Designing a nanobody against the protease Prp

The target is the ribosomal processing cysteine protease Prp from an Acholeplasmataceae bacterium: MITYKQSFNQKNLESITISGHALFAPYGEDIVCAAVSTAVIMTINAIEKLNEKENIKVDLKEGYVKITVSKLTEVVRGLLENLIYSLDDIKSQFPKYLKEE

The starting nanobody, numbered sequentially along the chain like the target, is: QVKLQESGGGLVQPGESLTLSCAVSVRISSIWLLGWYRQAPGKQREMVASIIGESIGVYLDSVKGRFTVSRDNTKNTVKLQMNSLKPEDTAIYYCNAKYPSSYGIESYWGQGTQVTVSS

The two are predicted to dock like this:
Amino acid sequence: MITYKQSFNQKNLESITISGHALFAPYGEDIVCAAVSTAVIMTINAIEKLNEKENIKVDLKEGYVKITVSKLTEVVRGLLENLIYSLDDIKSQFPKYLKEE
Amino acid sequence: QVKLQESGGGLVQPGESLTLSCAVSVRISSIWLLGWYRQAPGKQREMVASIIGESIGVYLDSVKGRFTVSRDNTKNTVKLQMNSLKPEDTAIYYCNAKYPSSYGIESYWGQGTQVTVSS
């Protein structure tokens, strides 16, 4: 089971936290774990590629990633909203494996 | 088959620096999670540093400000710059690569390189 959660400060996205036993874990038949991990990494890469890495902070450990917004730009907003959109889609297809809290 | 080979370990005194290098046998993809782990005798292996994308590093709290992880995709290498080394940094250091496949997350480990900081 992987869970994801958004936190807001006065309607502005403050952070996305993604956690679960299988997240970034080496047990290799969980297609949902692979999909979620790829979506997270691609989103972080895109933010960096668009020169916005200073506007986020990433905390990562086994089974956990948190993306915290330090400055909410249109680039950061759009890419993090797309991450949530993608997680929502995966959840709809695999509700036993991915939940929003 | 991804093969990882660490180098650059050794015996140093407190306050000195070492640079670890990890050669990766294939082209490193942008969606891989690359990093360094360490294991001291009698302790569990712990993540020391991971790199996301080109330059976003995530660090164990006890090494923040002293260690820097980097990657060079042209040379297929991952590096760990270790400054201000302390006796508690003594461990075998392992390079790790994780990436998605049709089987989930695959994970590959190097053989490890010993870092010893004399007390």
């Amino acid at each position: 089971m992987i869970t994801y959660k958004q936190s807001f400060n006065q309607k502005n996205l403050e952070s996305i936290t993604i956690s679960g036993h299988a997240l970034f874990a080496p047990y290799g038949e969980d297609i949902v774990c692979a999909a979620v991990s790829t979506a997270v990494i691609m989103t972080i890469n895109a933010i960096e590629k668009l020169n916005e890495k200073e506007n986020i902070k990433v905390d990562l450990k086994e089974g956990y990633v948190k993306i915290t917004v330090s400055k909410l730009t249109e680039v950061v907003r759009g890419l993090l909203e797309n991450l949530i959109y993608s997680l929502d889609d995966i959840k709809s297809q695999f509700p036993k494996y991915l939940k929003e809290e | 088959q991804v093969k990882l080979q660490e180098s650059g370990g050794g015996l140093v005194q407190p306050g000195e620096s070492l640079t670890l290098s990890c050669a990766v046998s294939v082209r490193i993809s942008s969606i891989w999670l690359l990093g360094w782990y360490r294991q001291a005798p009698g302790k569990q292996r712990e993540m020391v540093a991971s790199i996301i994308g080109e330059s976003i590093g995530v660090y164990l709290d006890s090494v923040k400000g002293r260690f820097t992880v980097s990657r060079d995709n042209t040379k297929n290498t991952v590096k760990l710059q270790m400054n201000s080394l302390k006796p508690e940094d003594t461990a075998i250091y392992y390079c790790n690569a994780k990436y998605p496949s049709s089987y989930g997350i695959e994970s590959y480990w190097g053989q490890g390189t010993q870092v010893t900081v004399s007390s």

All structures and binding effects here are computed predictions, not measurements.

In the binder, I31 of CDR1 rests on target T38, and G53 of CDR2 makes a backbone hydrogen bond to target N45. How would I31->M/G53->S change engagement with the target? It is predicted to strengthen, and this becomes the working design. M31 reaches target T38, I41 and M42, while S53 hydrogen-bonds to target N45 and E48. A flexible hydrophobic chain and a small hydroxyl seem to suit neighbouring parts of this helix, though their contributions cannot be separated.

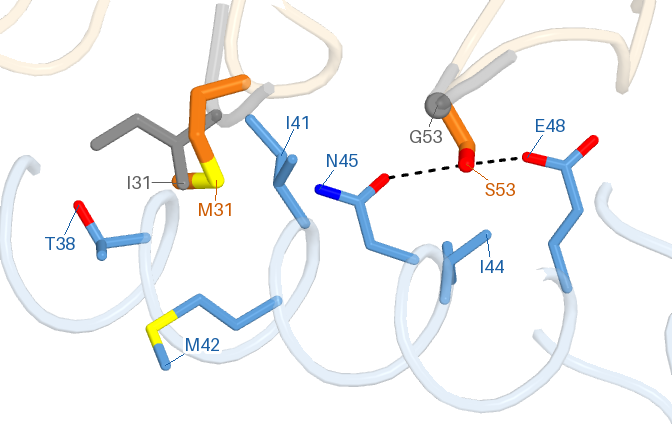
I31->M/G53->S beside target T38, I41, M42, N45 and E48, with old side chains gray, new ones orange and target residues blue. These views use one predicted model apiece and draw its polar contacts as dashes; the text follows the consensus of the predictions, so the two can differ.

Binder M31 lies against target T38, I41 and M42, while Y103 in CDR3 grazes target G28, E29 and D30. Does M31->T/Y103->R favour or disfavour binding? It does neither in the model, so the working design stays. T31 only brushes target T38 and I41, and R103 only brushes E29. The thinner contact at no clear cost hints that methionine is not essential.

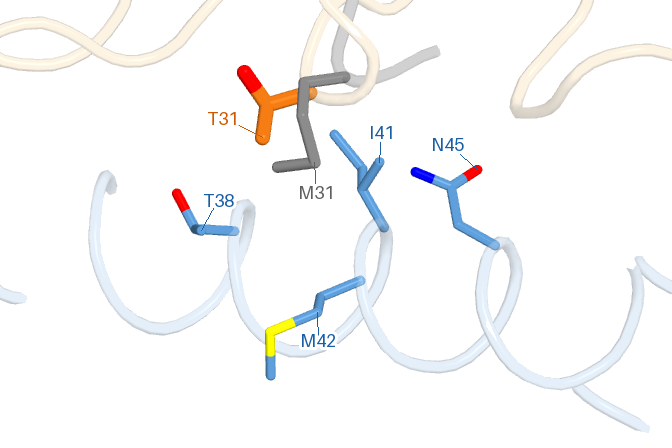
M31->T with target T38, I41, M42 and N45.

Binder E54 in CDR2 bonds through its backbone to target E48, and G104 in CDR3 skims target G28, D30 and A34. True or false: E54->R/G104->K would cost some binding? False; predicted binding improves, and both changes are kept. R54 retains the backbone bond, K104 settles against target E29, and binder Y103 gains a backbone bond with target D30. Lysine plausibly suits this acidic loop, although no salt bridge appears.

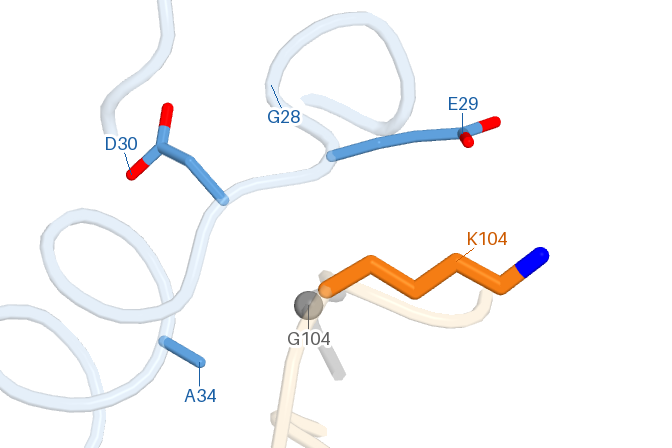
G104->K with target G28, E29, D30 and A34.

In CDR3, K98 leans on target F24, Y99 has no lasting contact, and I105 sits against target F24, A25 and C33. What is K98->L/Y99->D/I105->L likely to do to binding? It is expected to diminish it, so none is kept. L98 touches target F24 and A25, D99 stays free, and L105 shifts to target G28 and A34. The contacts with target E29 and D30 disappear, suggesting that the combination unsettles CDR3.

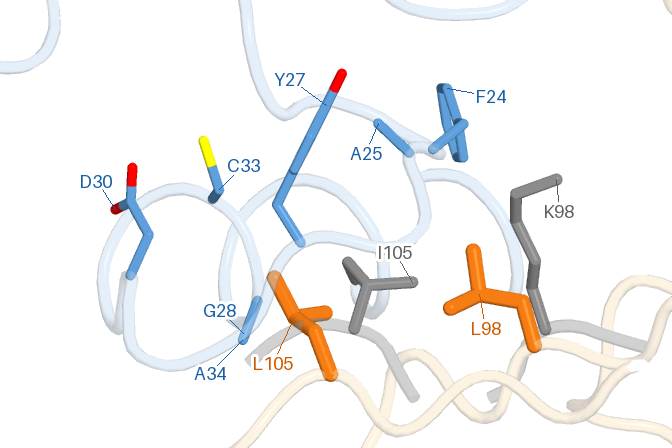
I105->L/K98->L with target F24, A25, G28, C33 and A34.

Binder R54 holds target E48 by a backbone bond, and S102 in CDR3 lightly touches target I31 and A34. What happens to affinity with R54->E/S102->G? Predicted affinity holds about steady, and the working design stands. E54 makes the same bond, and G102 grazes target A34. Position 54 seems to act through its backbone, which hints that K104 mattered more in the earlier gain.

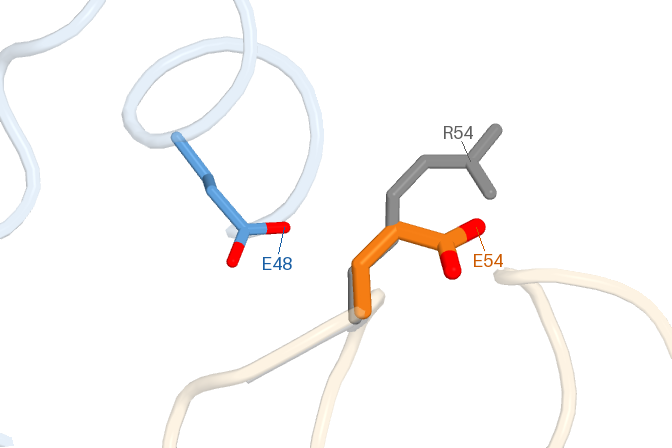
R54->E with target E48.

Binder S53 hydrogen-bonds to target N45 and E48, and S107 in CDR3 rests on target P26. How would S53->Y/S107->G alter engagement? It weakens sharply in the prediction, and the pair is dropped. The binder finds no reliable placement, so new contacts cannot be read. Tyrosine may be too bulky so near the helix, and glycine may loosen CDR3.

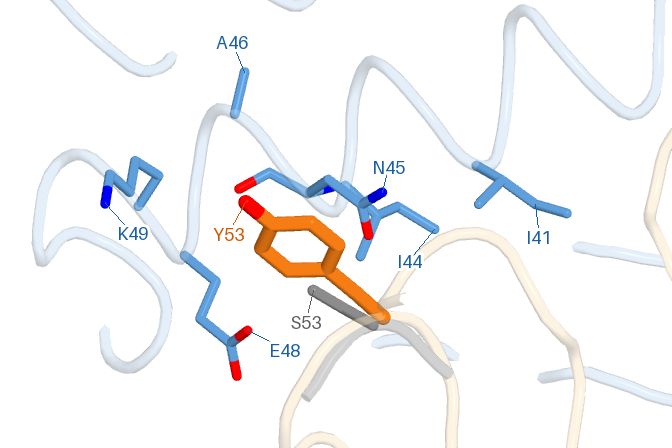
S53->Y, overlaid on the earlier design's pose, with target I44, N45, E48 and K49.

Binder S53 still bonds to target N45 and E48, while K104 lies on target E29. Is binding favoured or disfavoured by S53->G/K104->G? The model disfavours it, so serine and lysine stay. G53 hardly meets target N45 and E48, G104 merely skims target A34, and the backbone bond with target D30 goes. At least one of the two side chains probably provides useful grip.

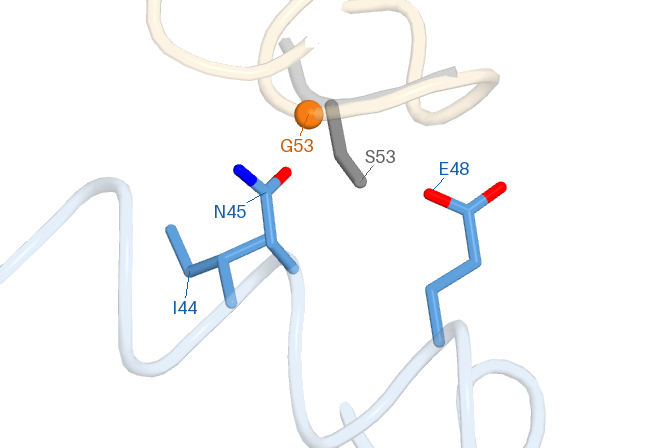
S53->G with target I44, N45 and E48.

Binder I105 contacts target F24, A25 and C33, and S107 contacts target P26. True or false: I105->L/S107->T would sacrifice some binding? False; the step gains predicted binding and gives the new working design. L105 keeps target F24 and C33, and T107 keeps P26, while the backbone bond with D30 is lost. Threonine's extra methyl may fit the proline ring better, but the contacts do not explain the gain.

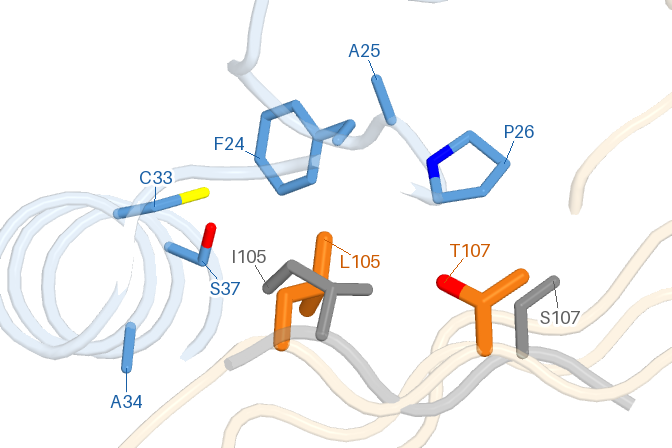
I105->L/S107->T with target F24, A25, P26 and C33.

Binder K98 sits on target F24, and S102 just reaches target I31. What is the likely effect of K98->F/S102->F? Binding is predicted to diminish, and both are set aside. F98 spreads over target F24, A25 and P26, whereas F102 finds no stable partner. Binder R54 also comes near the like-charged target K49. That repulsion, or an exposed aromatic ring, may outweigh the added packing.

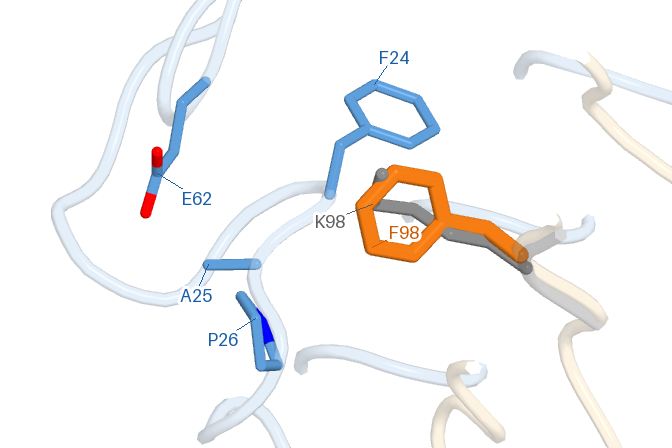
K98->F with target F24, A25, P26 and E62.

Binder S50 in CDR2 grazes target L60, R54 has its backbone bond to target E48, and K98 touches target F24. How does affinity respond to S50->P/R54->E/K98->L? Predicted affinity rises, and all three are carried forward. P50 packs against target L60, E54 adds packing on E48, and L98 stays on F24. Binder framework residue M47 now meets target L60, K61 and E62, although S53 loses its bond to E48. Nonpolar side chains against leucine and phenylalanine offer a plausible explanation.

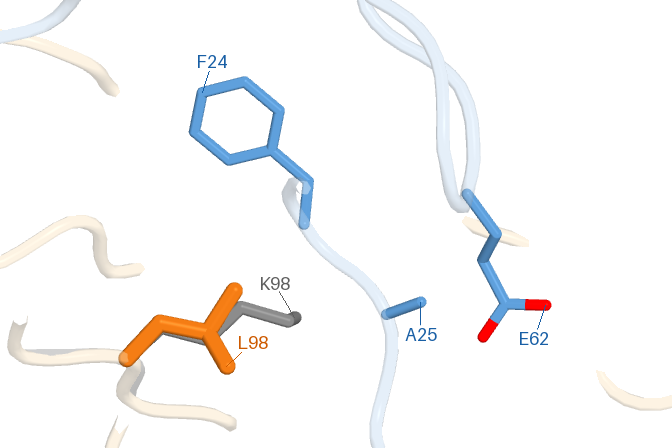
K98->L with target F24, A25 and E62.

Binder S102 brushes target I31, and T107 lies on target P26. How would S102->G/T107->A affect engagement? Modelled engagement weakens, so the working design remains. G102 loses touch, A107 still reaches target P26, and binder S30 and S53 each give up a bond to target N45. Since S102->G was tolerated in an earlier pair, suspicion falls on the smaller residue at 107.

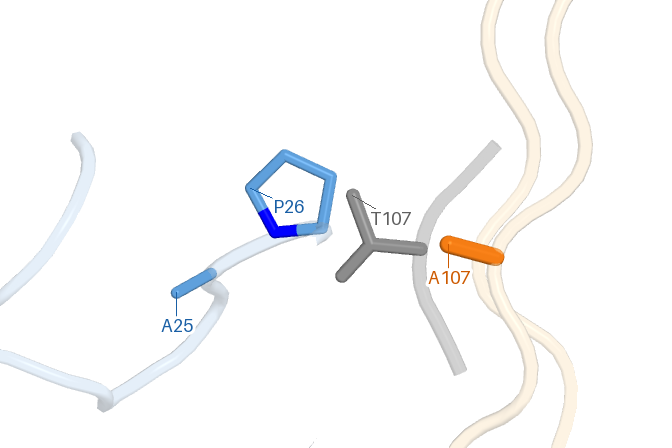
T107->A with target A25 and P26.

Binder Y99 has no persistent partner, while T107 touches target P26. Does Y99->D/T107->A work for or against binding? It works strongly against predicted binding and is discarded. D99 remains free and A107 stays on target P26, but binder S30 loses a bond to target N45 and P100 leaves target A34. These shifts hardly explain so large a drop; the two changes together may disturb the shape of CDR3.

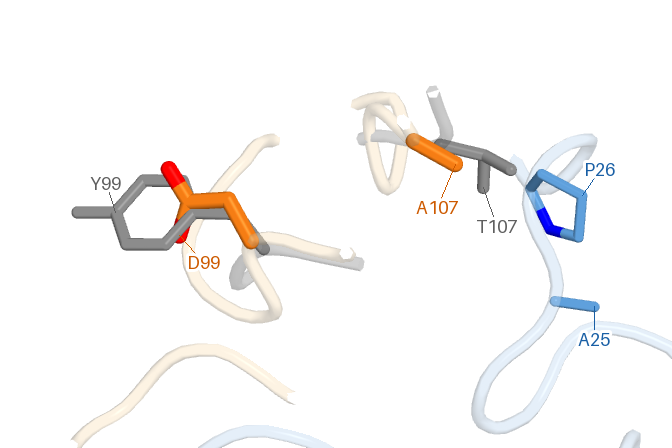
T107->A/Y99->D with target A25 and P26.

Binder E106 in CDR3 makes no regular contact, unlike its neighbour T107 on target P26. True or false: E106->D/T107->A would cost binding? True, predicted binding is lost, and neither is adopted. Neither new residue holds the target, and binder P100 leaves target A34. Alanine at 107 again accompanies a loss, suggesting that threonine helps seat the loop.

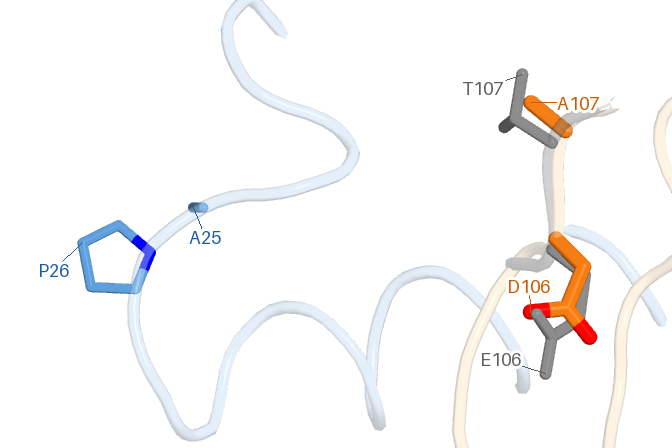
T107->A/E106->D with target A25 and P26.

Binder S102 only skims target I31, and E106 has no steady partner. What is S102->G/E106->D likely to do? It is predicted to reduce binding, leaving the working design in place. Neither replacement keeps contact with the target, while binder S53 trades its bond to the backbone of target N45 for one to E48. Any effect is probably indirect, perhaps through the shorter aspartate altering the loop.

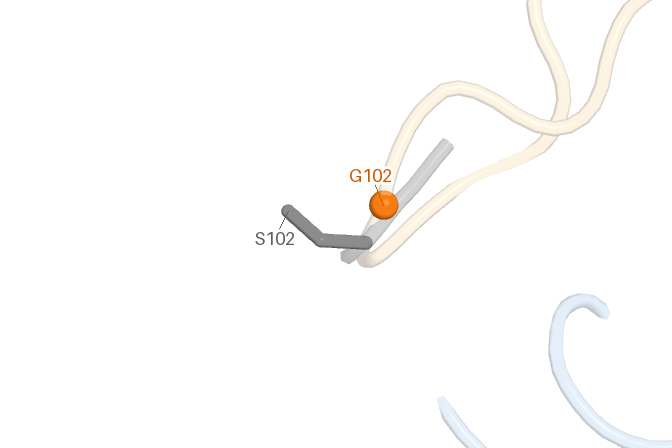
S102->G, with no target residue close enough to be drawn.

Binder E54 packs on and bonds to target E48, and Y103 now shares a backbone bond with target I31. Where does E54->T/Y103->L take affinity? Predicted affinity falls, so the pair is left behind. Both backbone bonds survive, and T54 adds a hydrogen bond to target E48. However, binder S53 loses its packing there and its bond to the backbone of target N45, and P100 leaves target A34. The new bond apparently cannot offset poorer seating nearby.

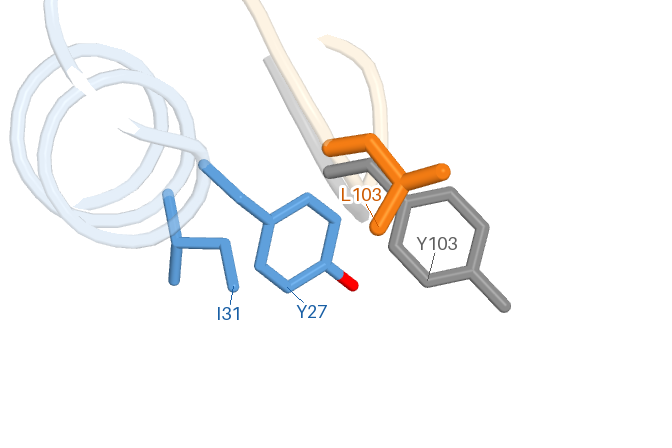
Y103->L with target Y27 and I31.

Binder Y99 lacks a steady contact, and S102 grazes target I31. How would Y99->D/S102->G change engagement? It is essentially unchanged in the model, and the working design is retained. D99 stays free, G102 brushes target A34, and contacts elsewhere come and go. This tolerance points to T107->A and E106->D as the likelier causes of the losses in steps that paired them with these changes.

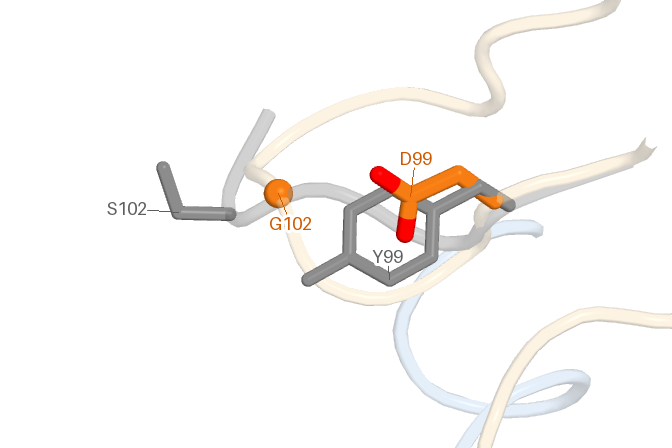
S102->G/Y99->D, with no target residue near enough to be shown.

Binder S30 in CDR1 bonds to target N45 through backbone and side chain, and S55 in CDR2 bonds to target E48 and K53. Does S30->Q/S55->D favour or disfavour binding? It greatly disfavours predicted binding and is not kept. Q30 retains only the backbone bond. D55 forms a salt bridge with target K53 but puts negative charge beside E48. Repulsion and lost hydrogen bonds probably outweigh the bridge.

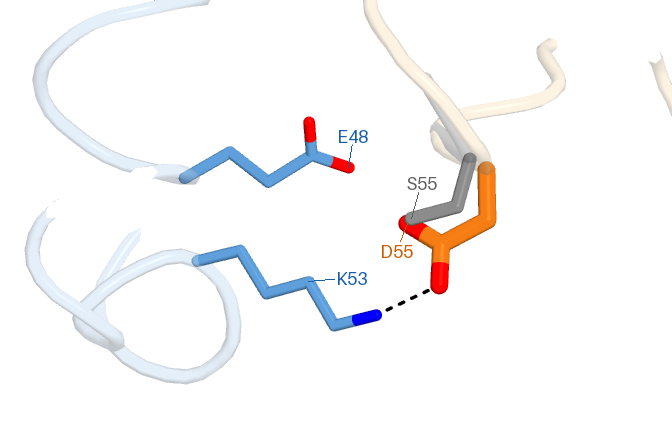
S55->D with target E48 and K53.

The best design overall carries I31->M/S50->P/G53->S/K98->L/G104->K/I105->L/S107->T. It is predicted to bind far better than the start, with moderate confidence in the modelled interface.

Its sequence is: QVKLQESGGGLVQPGESLTLSCAVSVRISSMWLLGWYRQAPGKQREMVAPIISESIGVYLDSVKGRFTVSRDNTKNTVKLQMNSLKPEDTAIYYCNALYPSSYKLETYWGQGTQVTVSS

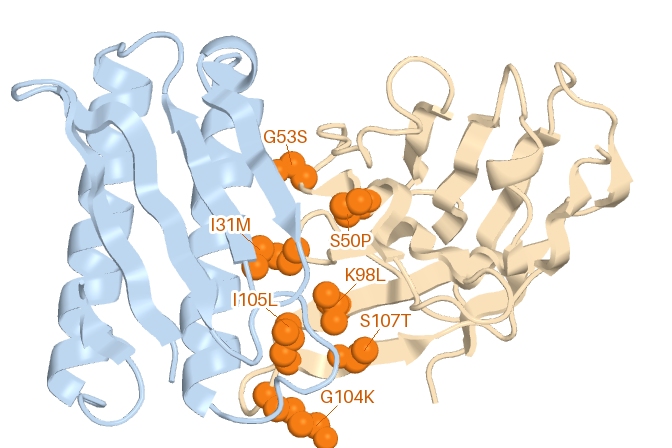
The whole final complex, with the target pale blue, the binder pale orange and side chains that differ from the start as orange spheres.

Against this target, the predictions favour small hydroxyl side chains at binder positions 30, 53 and 55, bonding to the helical residues N45, E48 and K53. Position 54 contributes mainly its backbone. They also favour nonpolar packing: binder M31 and P100 against target T38 and I41, binder M47, P50, I52 and V58 around target L60, and binder L98 on target F24. Along the target's loop from P26 to E29, they favour binder T107, L105 and K104.

The predictions argue against tyrosine at 53, aspartate at 55 or 106, glycine or alanine at 107, and phenylalanines at 98 and 102 together. Because every step combined changes, these preferences are inferences, and an added contact alone does not promise better predicted binding.